# Step notes: a nanobody against a LexA-type DNA-binding domain

Target, the LexA repressor DNA-binding domain-containing protein from Lentibacillus (possibly one domain of it): MQLSDFERKLVTILKHNNKKGKVPSIRELEVRSGHSSDEIQKSVNDLINRNWIEENNGEWIVKNKLF

Starting nanobody, numbered straight along the chain: QVQLVESGGGLVQAGGSLRLSCAVSGRLLVNTYVGWFRQAPGKEREFVAGIRLLSGSTYVADSAKGRFTISRDNAKNSVYLQMDSLKPEDTALYYCAATTRPKGPDPTGPSEYDYWGQGTQVTVSS

Predicted starting complex, target first:
């Protein structure tokens, strides 16, 4: 159930944007994570399957998840 | 803001093919959706096909299903409409458009789109 460094970064960025009510740009995620948009999409898909993230019309919402 | 520039239109014989390109630039959100619309003289703009820019999920209108394919190239930030088996009734001004706040999984209404290109003419002769 551990997040990788990349996954942890991604969840942190998304959670911050969720709290602000903002949808992040693709460029912002690439720069802050150090990964390509294809890698980000693949990781988000995995996090959705592991119930860390919920997708709603292309928006990614971090779920409240117990460790 | 998002900027969209279409290219690839032209004159083609019925049964022929064209590939339209849409160069997408500006601030692209992770939920950005790009759609192709067309407008024949005296008609309303009609949804043709759309793609969720990041995931690549596509949706094609019934009138274009089986003949048109939408795709994207993330490295070039471009969206393509491959049009095969063209018919004279496909003659129209073709627009690409973008929304960064889609209200549903497949936004097909022109009023849902905030950014529009100038259009590229496709003319199909018999």
């Amino acid at each position: 159930m551990q997040l990788s460094d990349f996954e942890r970064k991604l969840v942190t960025i998304l959670k911050h944007n969720n709290k602000k009510g903002k949808v992040p740009s693709i460029r912002e995620l690439e720069v802050r994570s150090g990964h390509s948009s294809d890698e980000i999409q693949k990781s988000v898909n995995d996090l959705i399957n592991r119930n860390w993230i919920e997708e709603n019309n292309g928006e990614w919402i971090v779920k409240n998840k117990l460790f | 803001q998002v900027q969209l520039v279409e290219s690839g239109g032209g004159l083609v014989q019925a049964g022929g093919s064209l590939r339209l390109s849409c160069a997408v630039s500006g601030r692209l959100l992770v939920n950005t959706y790009v759609g192709w619309f067309r407008q024949a003289p005296g008609k309303e703009r009609e949804f043709v096909a759309g793609i969720r820019l990041l995931s690549g999920s596509t949706y094609v209108a019934d009138s274009a299903k089986g003949r048109f394919t939408i795709s994207r190239d993330n490295a070039k930030n471009s969206v393509y409409l491959q049009m095969d088996s063209l018919k004279p009734e496909d003659t129209a001004l073709y627009y690409c458009a973008a929304t960064t706040r889609p209200k549903g999984p497949d936004p097909t209404g022109p009023s849902e789109y905030d950014y529009w290109g100038q259009g590229t003419q496709v003319t199909v002769s018999s």

Everything below is computed, not measured: the structures are models, and each change in binding reflects how a structure prediction model rates that variant's interface.

## CDR3 at Asn57 and the CDR1 strand

Step 1 is Pro105Thr, in the binder's CDR3. Predicted affinity is lower, and the parent stays as it is. Pro105 only grazes the target's Asn57, and Thr105 does the same. The contacts therefore don't account for the drop.

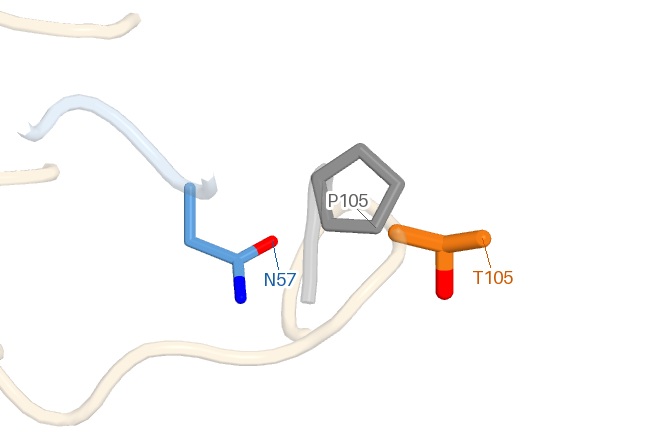
Close-up of Pro105Thr beside the target's Asn57, with the old side chain in gray, the new one in orange and the target in blue. The close-ups each come from a single predicted structure, whose polar contacts are dashed; a bond that most other predictions lack is treated as absent in the text.

Step 2 moves to CDR1 with Leu29Ile. Predicted affinity is much lower, so Leu29 stays. In the parent, this binder leucine rests against the target's Val23 and Ser25. With isoleucine the model finds no placement it trusts. The two side chains match in size and greasiness, so the likely problem is shape, which seems to matter in this spot.

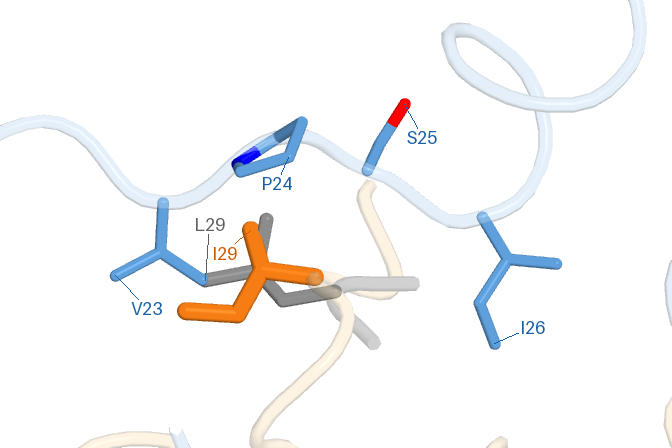
Close-up of Leu29Ile with the target's Val23, Pro24, Ser25 and Ile26.

Step 3 pairs Arg27Ser in CDR1 with Leu54Val in CDR2. The pair has lower predicted affinity and is dropped. Arg27 lies against the target's Ser25, and Ser27 has no lasting contact. Val54 keeps the target's Gln41 and Trp60 and adds Ile26. Elsewhere, the hydrogen bond from Lys103's backbone to the target's Asn57 disappears. The shorter Ser27 probably cannot reach as far as arginine, but the step doesn't separate the two changes.

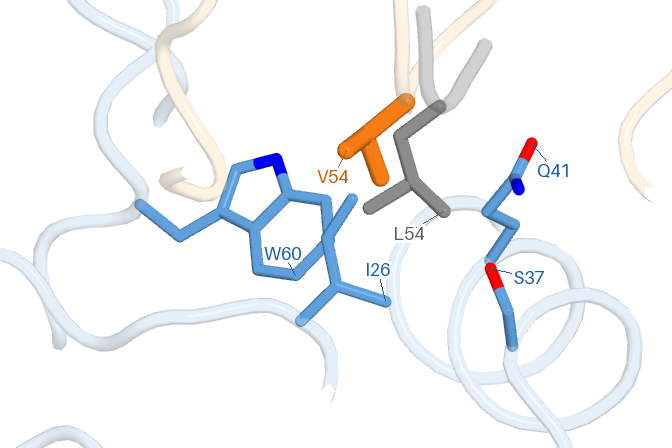
Close-up of Leu54Val with the target's Ile26, Ser37, Gln41 and Trp60.

Step 4 is Leu28Phe, also in CDR1. Predicted affinity falls a long way, and the parent keeps Leu28. That residue pairs with the target's Ile26 through a hydrogen bond between the two backbones. The phenylalanine variant has no reliable modelled position. The larger aromatic ring may not fit where this pairing has to form.

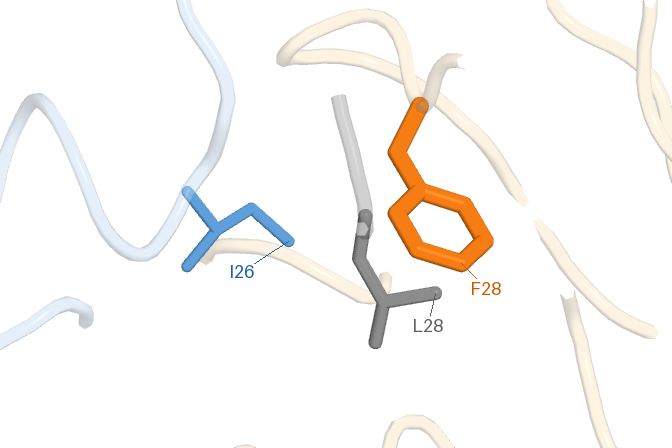
Close-up of Leu28Phe with the target's Ile26.

Step 5 joins Val30Ser in CDR1 to Ser55Asn in CDR2. Predicted affinity is lower, and neither change is kept. Val30 has a backbone-to-backbone hydrogen bond with the target's Pro24 and nestles among the target's Pro24, Ile26, Leu29 and Trp60. Ser30 keeps that bond and adds one from its side chain to Pro24's backbone, but the greasy contacts go. Asn55 gains contact with the target's Gln41 and a hydrogen bond to its Glu55, while Lys103 loses its bond to Asn57. A small polar residue is probably a poor replacement for valine among these neighbors, though the two changes are not tested apart.

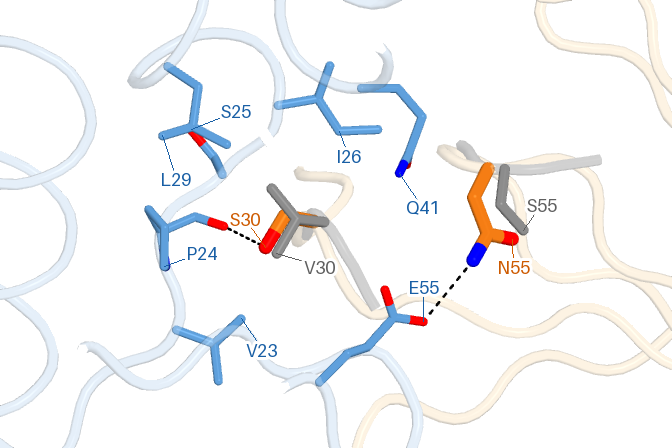
Close-up of Val30Ser + Ser55Asn with the target's Val23, Pro24, Ser25, Ile26, Leu29, Gln41 and Glu55.

## CDR2 over Gln41 and Trp60, with CDR3 alongside

Step 6 combines Thr58Ser in CDR2 with Pro102Ala in CDR3. Predicted affinity is higher, and both changes pass into the parent. Neither residue 58 has a lasting target contact, and both Pro102 and Ala102 only skim the target's Asn57. The contacts don't explain the gain or show which change brings it.

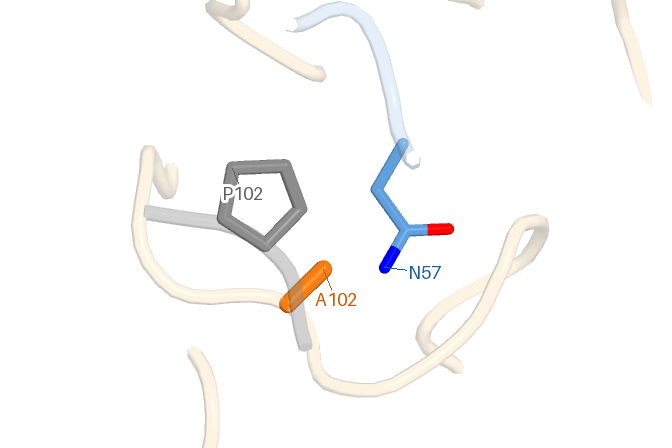
Close-up of Pro102Ala beside the target's Asn57.

Step 7 is Leu54Ile in CDR2. Predicted affinity is lower, so Leu54 remains. In this parent it touches the target's Ser37 and Trp60; Ile54 keeps Trp60, gives up Ser37 and reaches Ile26 and Gln41. New hydrogen bonds run from the binder's Ser55 to the target's Glu55, and from Arg72 and Asn74 to Gln41, while Asn74 lets go of Asp38. On paper the contacts look richer, so they don't explain the drop.

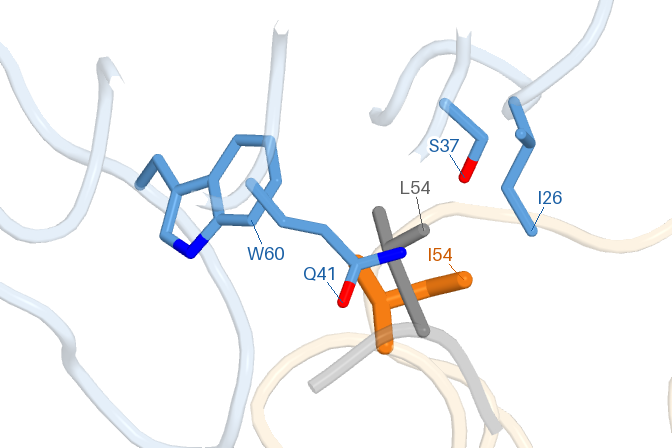
Close-up of Leu54Ile with the target's Ile26, Ser37, Gln41 and Trp60.

Step 8 tries Leu29Ile in the current parent. Predicted affinity is again much lower, and the change is not kept. Leu29 still rests on the target's Val23 and Ser25, and the isoleucine version still has no dependable placement. The new background at 58 and 102 does not rescue it, which fits a demand for leucine's particular shape.

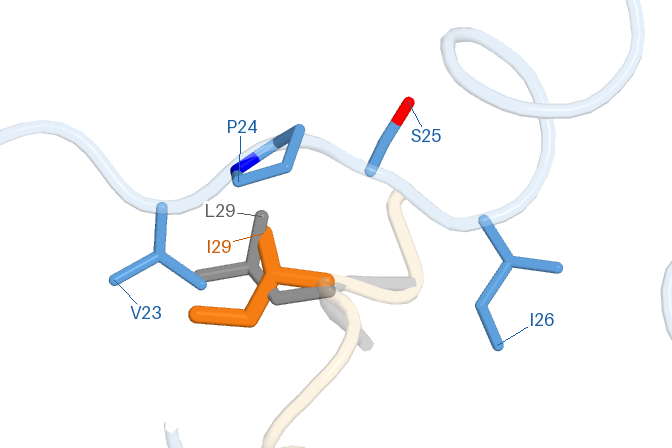
Close-up of Leu29Ile in the current parent, with the target's Val23, Pro24, Ser25 and Ile26.

Step 9 makes Gly104Ala + Pro105Gly in CDR3. The model predicts much lower affinity, and the parent is unchanged. All four side chains, old and new, sit at the fringe of the target's Asn57. Nothing in the contacts explains so large a drop, and the two changes cannot be told apart.

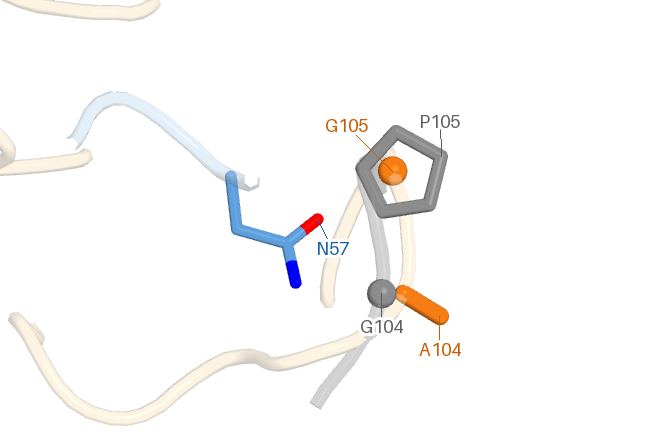
Close-up of Gly104Ala + Pro105Gly beside the target's Asn57.

Step 10 sets Val30Thr in CDR1 beside Gly104Val in CDR3. Predicted affinity is much lower, and both are discarded. Val30 still has its backbone pairing with Pro24 and its greasy surroundings of Pro24, Ile26, Leu29 and Trp60 on the target; Gly104 is only at the edge of Asn57. The variant's pose is too uncertain to read. Threonine is close to valine in size but more polar, which may suit this pocket badly, though Gly104Val could share the blame.

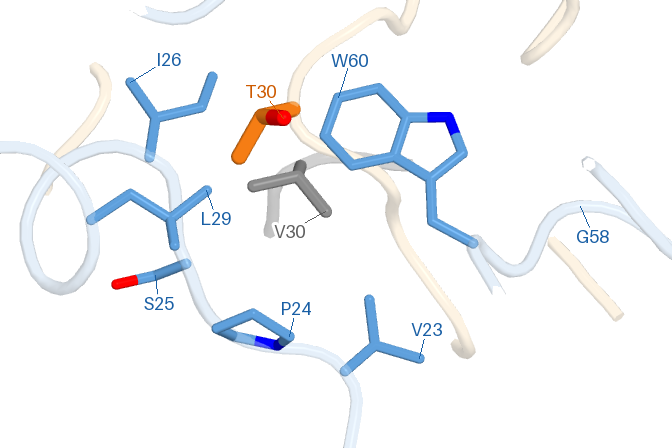
Close-up of Val30Thr with the target's Val23, Pro24, Ser25, Ile26, Leu29, Gly58 and Trp60.

Step 11 is Val30His + Ser55Thr, in CDR1 and CDR2. Predicted affinity drops steeply, and the parent stands. Val30 has the same contacts as before, and the binder's Ser55 lies against the target's Gln41. The model does not place either replacement with confidence. Histidine is larger and more polar than valine, a likely mismatch with these greasy neighbors, but Ser55Thr is not ruled out as a cause.

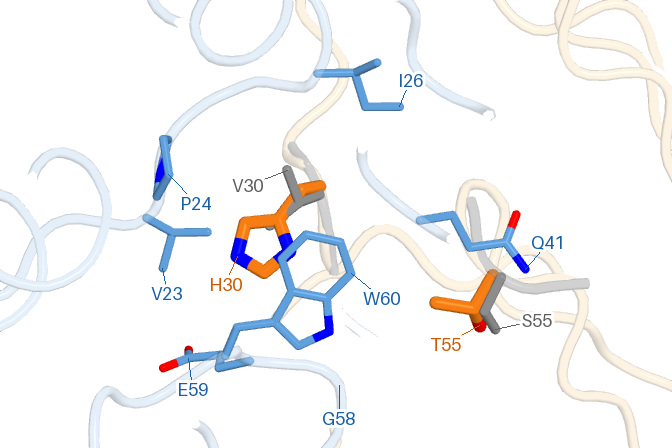
Close-up of Val30His + Ser55Thr with the target's Val23, Pro24, Ile26, Gln41, Gly58, Glu59 and Trp60.

Step 12 is Leu54Phe in CDR2. Predicted affinity is higher, and Phe54 joins the parent. Leu54 touches the target's Ser37 and Trp60, whereas Phe54 covers Ile26, Gln41 and Trp60. The binder's Ser55 now bonds to the target's Glu55 and Arg72 to Gln41, while Val30 loses Leu29 and Asn74 loses Asp38. Ile54 brought those same two new bonds with lower predicted affinity, so they are not enough to explain the gain. The broad aromatic ring beside Trp60 is a more likely reason.

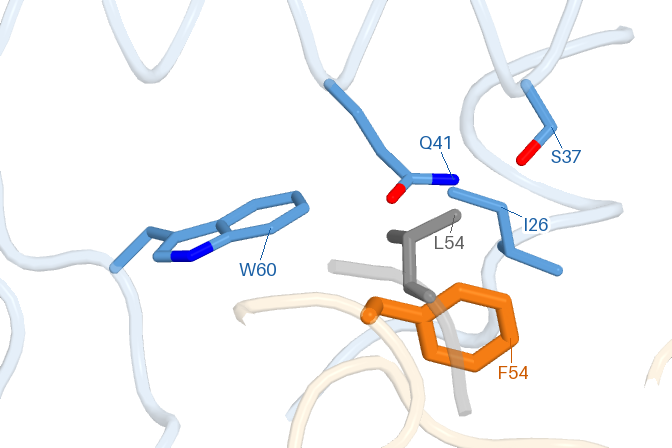
Close-up of Leu54Phe with the target's Ile26, Ser37, Gln41 and Trp60.

## The Asn57 to Glu59 turn, from CDR1 to CDR3

Step 13 takes Asn31Glu in CDR1 together with Lys103Phe in CDR3. Predicted affinity is much lower, and the parent keeps Asn31 and Lys103. Asn31 lies against the target's Val23, Gly58 and Glu59, while Lys103 just meets Asn57 in this parent. The variant has no trustworthy pose. A new negative charge near the target's Glu59 is probably unwelcome, but the effect of Lys103Phe is not isolated.

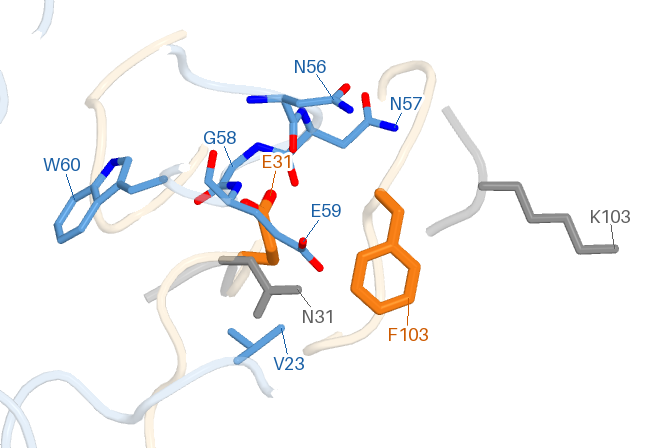
Close-up of Asn31Glu + Lys103Phe, laid onto the earlier design's pose, with the target's Val23, Asn56, Asn57, Gly58, Glu59 and Trp60.

Step 14 changes Ser58Thr in CDR2 and Gly104Thr in CDR3. Predicted affinity is higher, and the parent takes both, which returns position 58 to its starting residue. Position 58 has no lasting contact either way, and Thr104 meets the target's Asn57 as lightly as Gly104 did. The contacts give no reason for the gain, and the credit cannot be divided.

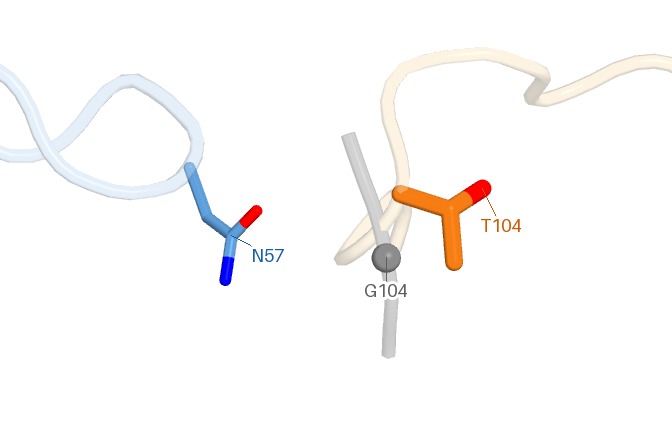
Close-up of Gly104Thr beside the target's Asn57.

Step 15 is Thr32Ser in CDR1. Predicted affinity is much lower, so Thr32 stays. Neither residue has a lasting target contact. The visible damage is next door, where the binder's Arg52 loses both its hydrogen bond to Asn57's backbone and its packing on Asn57. Thr32 may therefore support the interface indirectly, though how it does so is unclear.

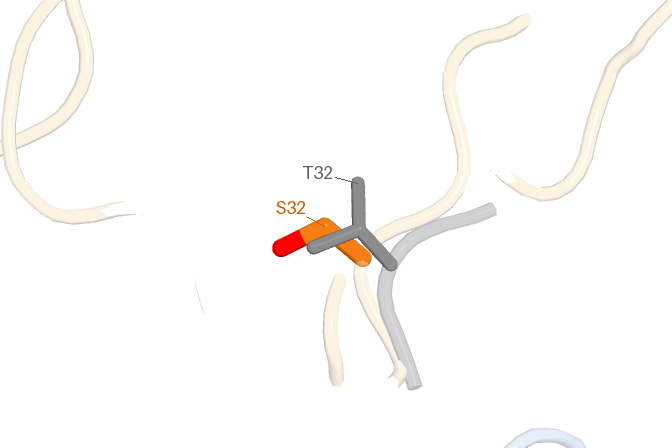
Close-up of Thr32Ser, with no target residue near enough to be drawn.

Step 16 puts Arg52Ser and Phe54Val together in CDR2. Predicted affinity is much lower, and the parent is kept. Arg52's side chain bonds to Asn57's backbone and lies along Asn57 and Gly58; Phe54 covers the target's Ile26, Gln41 and Trp60. The model cannot settle the variant. Both replacements are smaller, so lost reach and lost coverage are plausible causes, in unknown proportion.

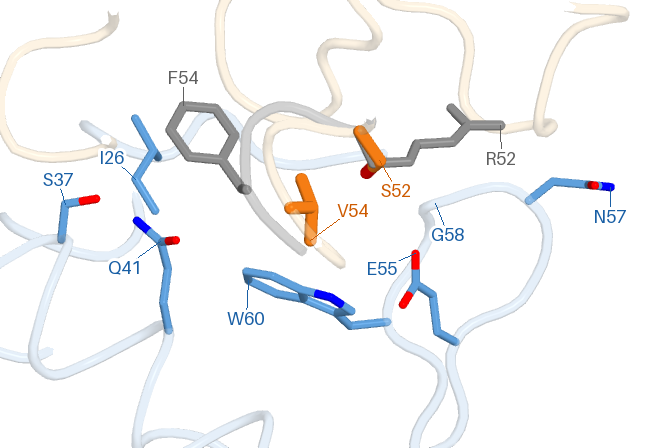
Close-up of Arg52Ser + Phe54Val, laid onto the earlier design's pose, with the target's Ile26, Ser37, Gln41, Glu55, Asn57, Gly58 and Trp60.

Step 17 tests Ala102Gly + Asp106Tyr in CDR3. Predicted affinity is lower, and neither is carried forward. Residue 102 stays at the margin of Asn57, and residue 106 has no lasting contact before or after. Around them, the binder's Tyr33 gains packing on the target's Gly58 and a hydrogen bond to its backbone, while Arg52 leaves Asn57 and Gly58 for Glu55. The loss of Arg52's earlier contacts may outweigh what Tyr33 gains.

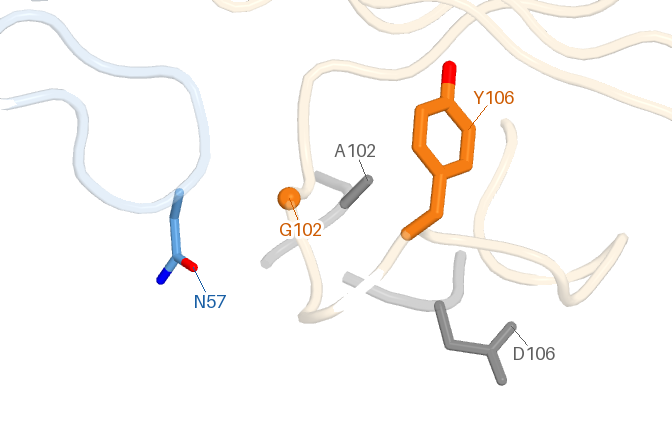
Close-up of Ala102Gly + Asp106Tyr with the target's Asn57.

Step 18 is Ala102Leu. Predicted affinity is lower, and Ala102 stays. Leu102 makes more direct contact than alanine, with packing on the target's Asn57 and a hydrogen bond to it from its own backbone. Arg52, however, loses its hydrogen bond to Asn57's backbone. The bulkier leucine may be crowding the arginine out.

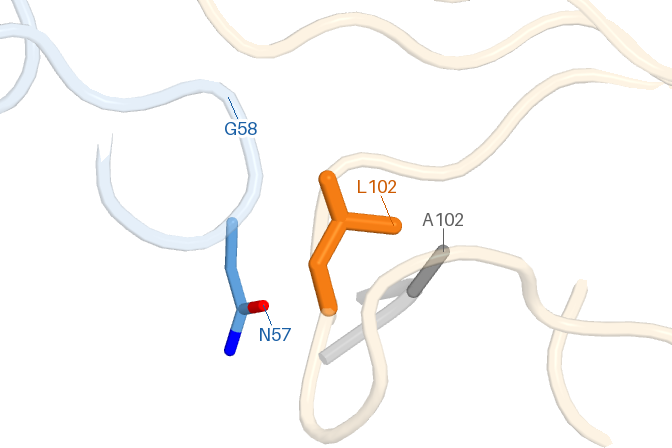
Close-up of Ala102Leu with the target's Asn57 and Gly58.

Step 19 is Asn31Leu in CDR1 with Arg52Thr in CDR2. Predicted affinity is much lower, and the parent is unchanged. Asn31 loses its place against Val23, Gly58 and Glu59, and Arg52 its hold on Asn57 and Gly58, with no reliable pose in return. Both replacements remove polar groups suited to this exposed turn, a plausible but shared cause.

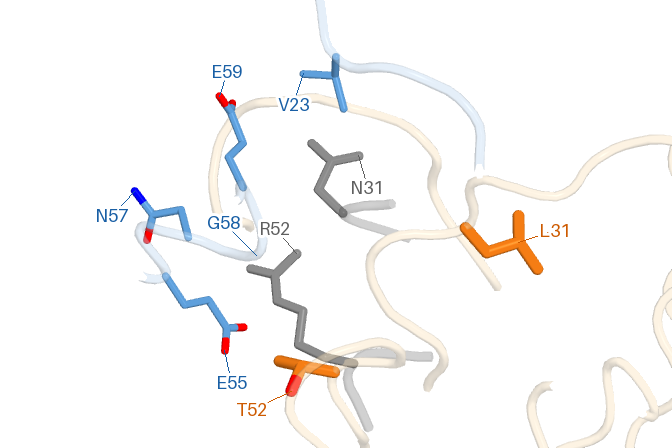
Close-up of Asn31Leu + Arg52Thr, laid onto the earlier design's pose, with the target's Val23, Glu55, Asn57, Gly58 and Glu59.

## The whole interface

The best design is the parent from step 14. It differs from the start by Leu54Phe + Pro102Ala + Gly104Thr, and its predicted affinity is much higher than the starting design's.

Final nanobody: QVQLVESGGGLVQAGGSLRLSCAVSGRLLVNTYVGWFRQAPGKEREFVAGIRLFSGSTYVADSAKGRFTISRDNAKNSVYLQMDSLKPEDTALYYCAATTRAKTPDPTGPSEYDYWGQGTQVTVSS

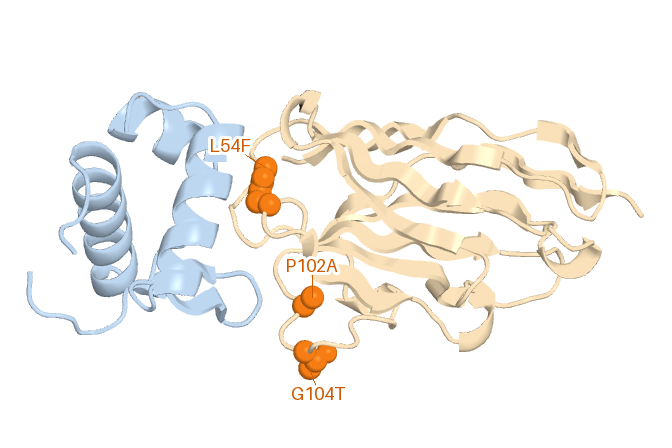
The whole final complex, with the target in pale blue, the binder in pale orange and the side chains that differ from the start as orange spheres.

## What this target wants from a binder

The predictions favor a CDR1 that pairs with the target's backbone at Pro24 and Ile26 and keeps its greasy side chains. Leu29 is the clearest case, since isoleucine alone fails in two backgrounds. Leu28 should not become phenylalanine. Val30 looks best left as valine: serine, threonine and histidine all came with lower predicted affinity, though each had a partner change.

Over Ile26, Gln41 and Trp60, position 54 favors a broad aromatic side chain. Phenylalanine is predicted to beat leucine, and leucine to beat isoleucine, each tested alone. Valine did poorly twice, but only in company.

At the Asn57 to Glu59 turn, the predictions favor keeping Asn31 and the long, polar Arg52, with the caution that neither was changed alone. Thr32 deserves protection even without a lasting contact of its own.

In CDR3, light contact appears to be enough. Leucine at 102 is predicted to be worse than alanine despite touching more, and Pro105 is best left alone. Ala102 and Thr104 arrived in favorable pairs, so their individual worth remains open. The main things to avoid are polar swaps at Val30, added acid near Glu59, and CDR3 bulk that may disturb Arg52.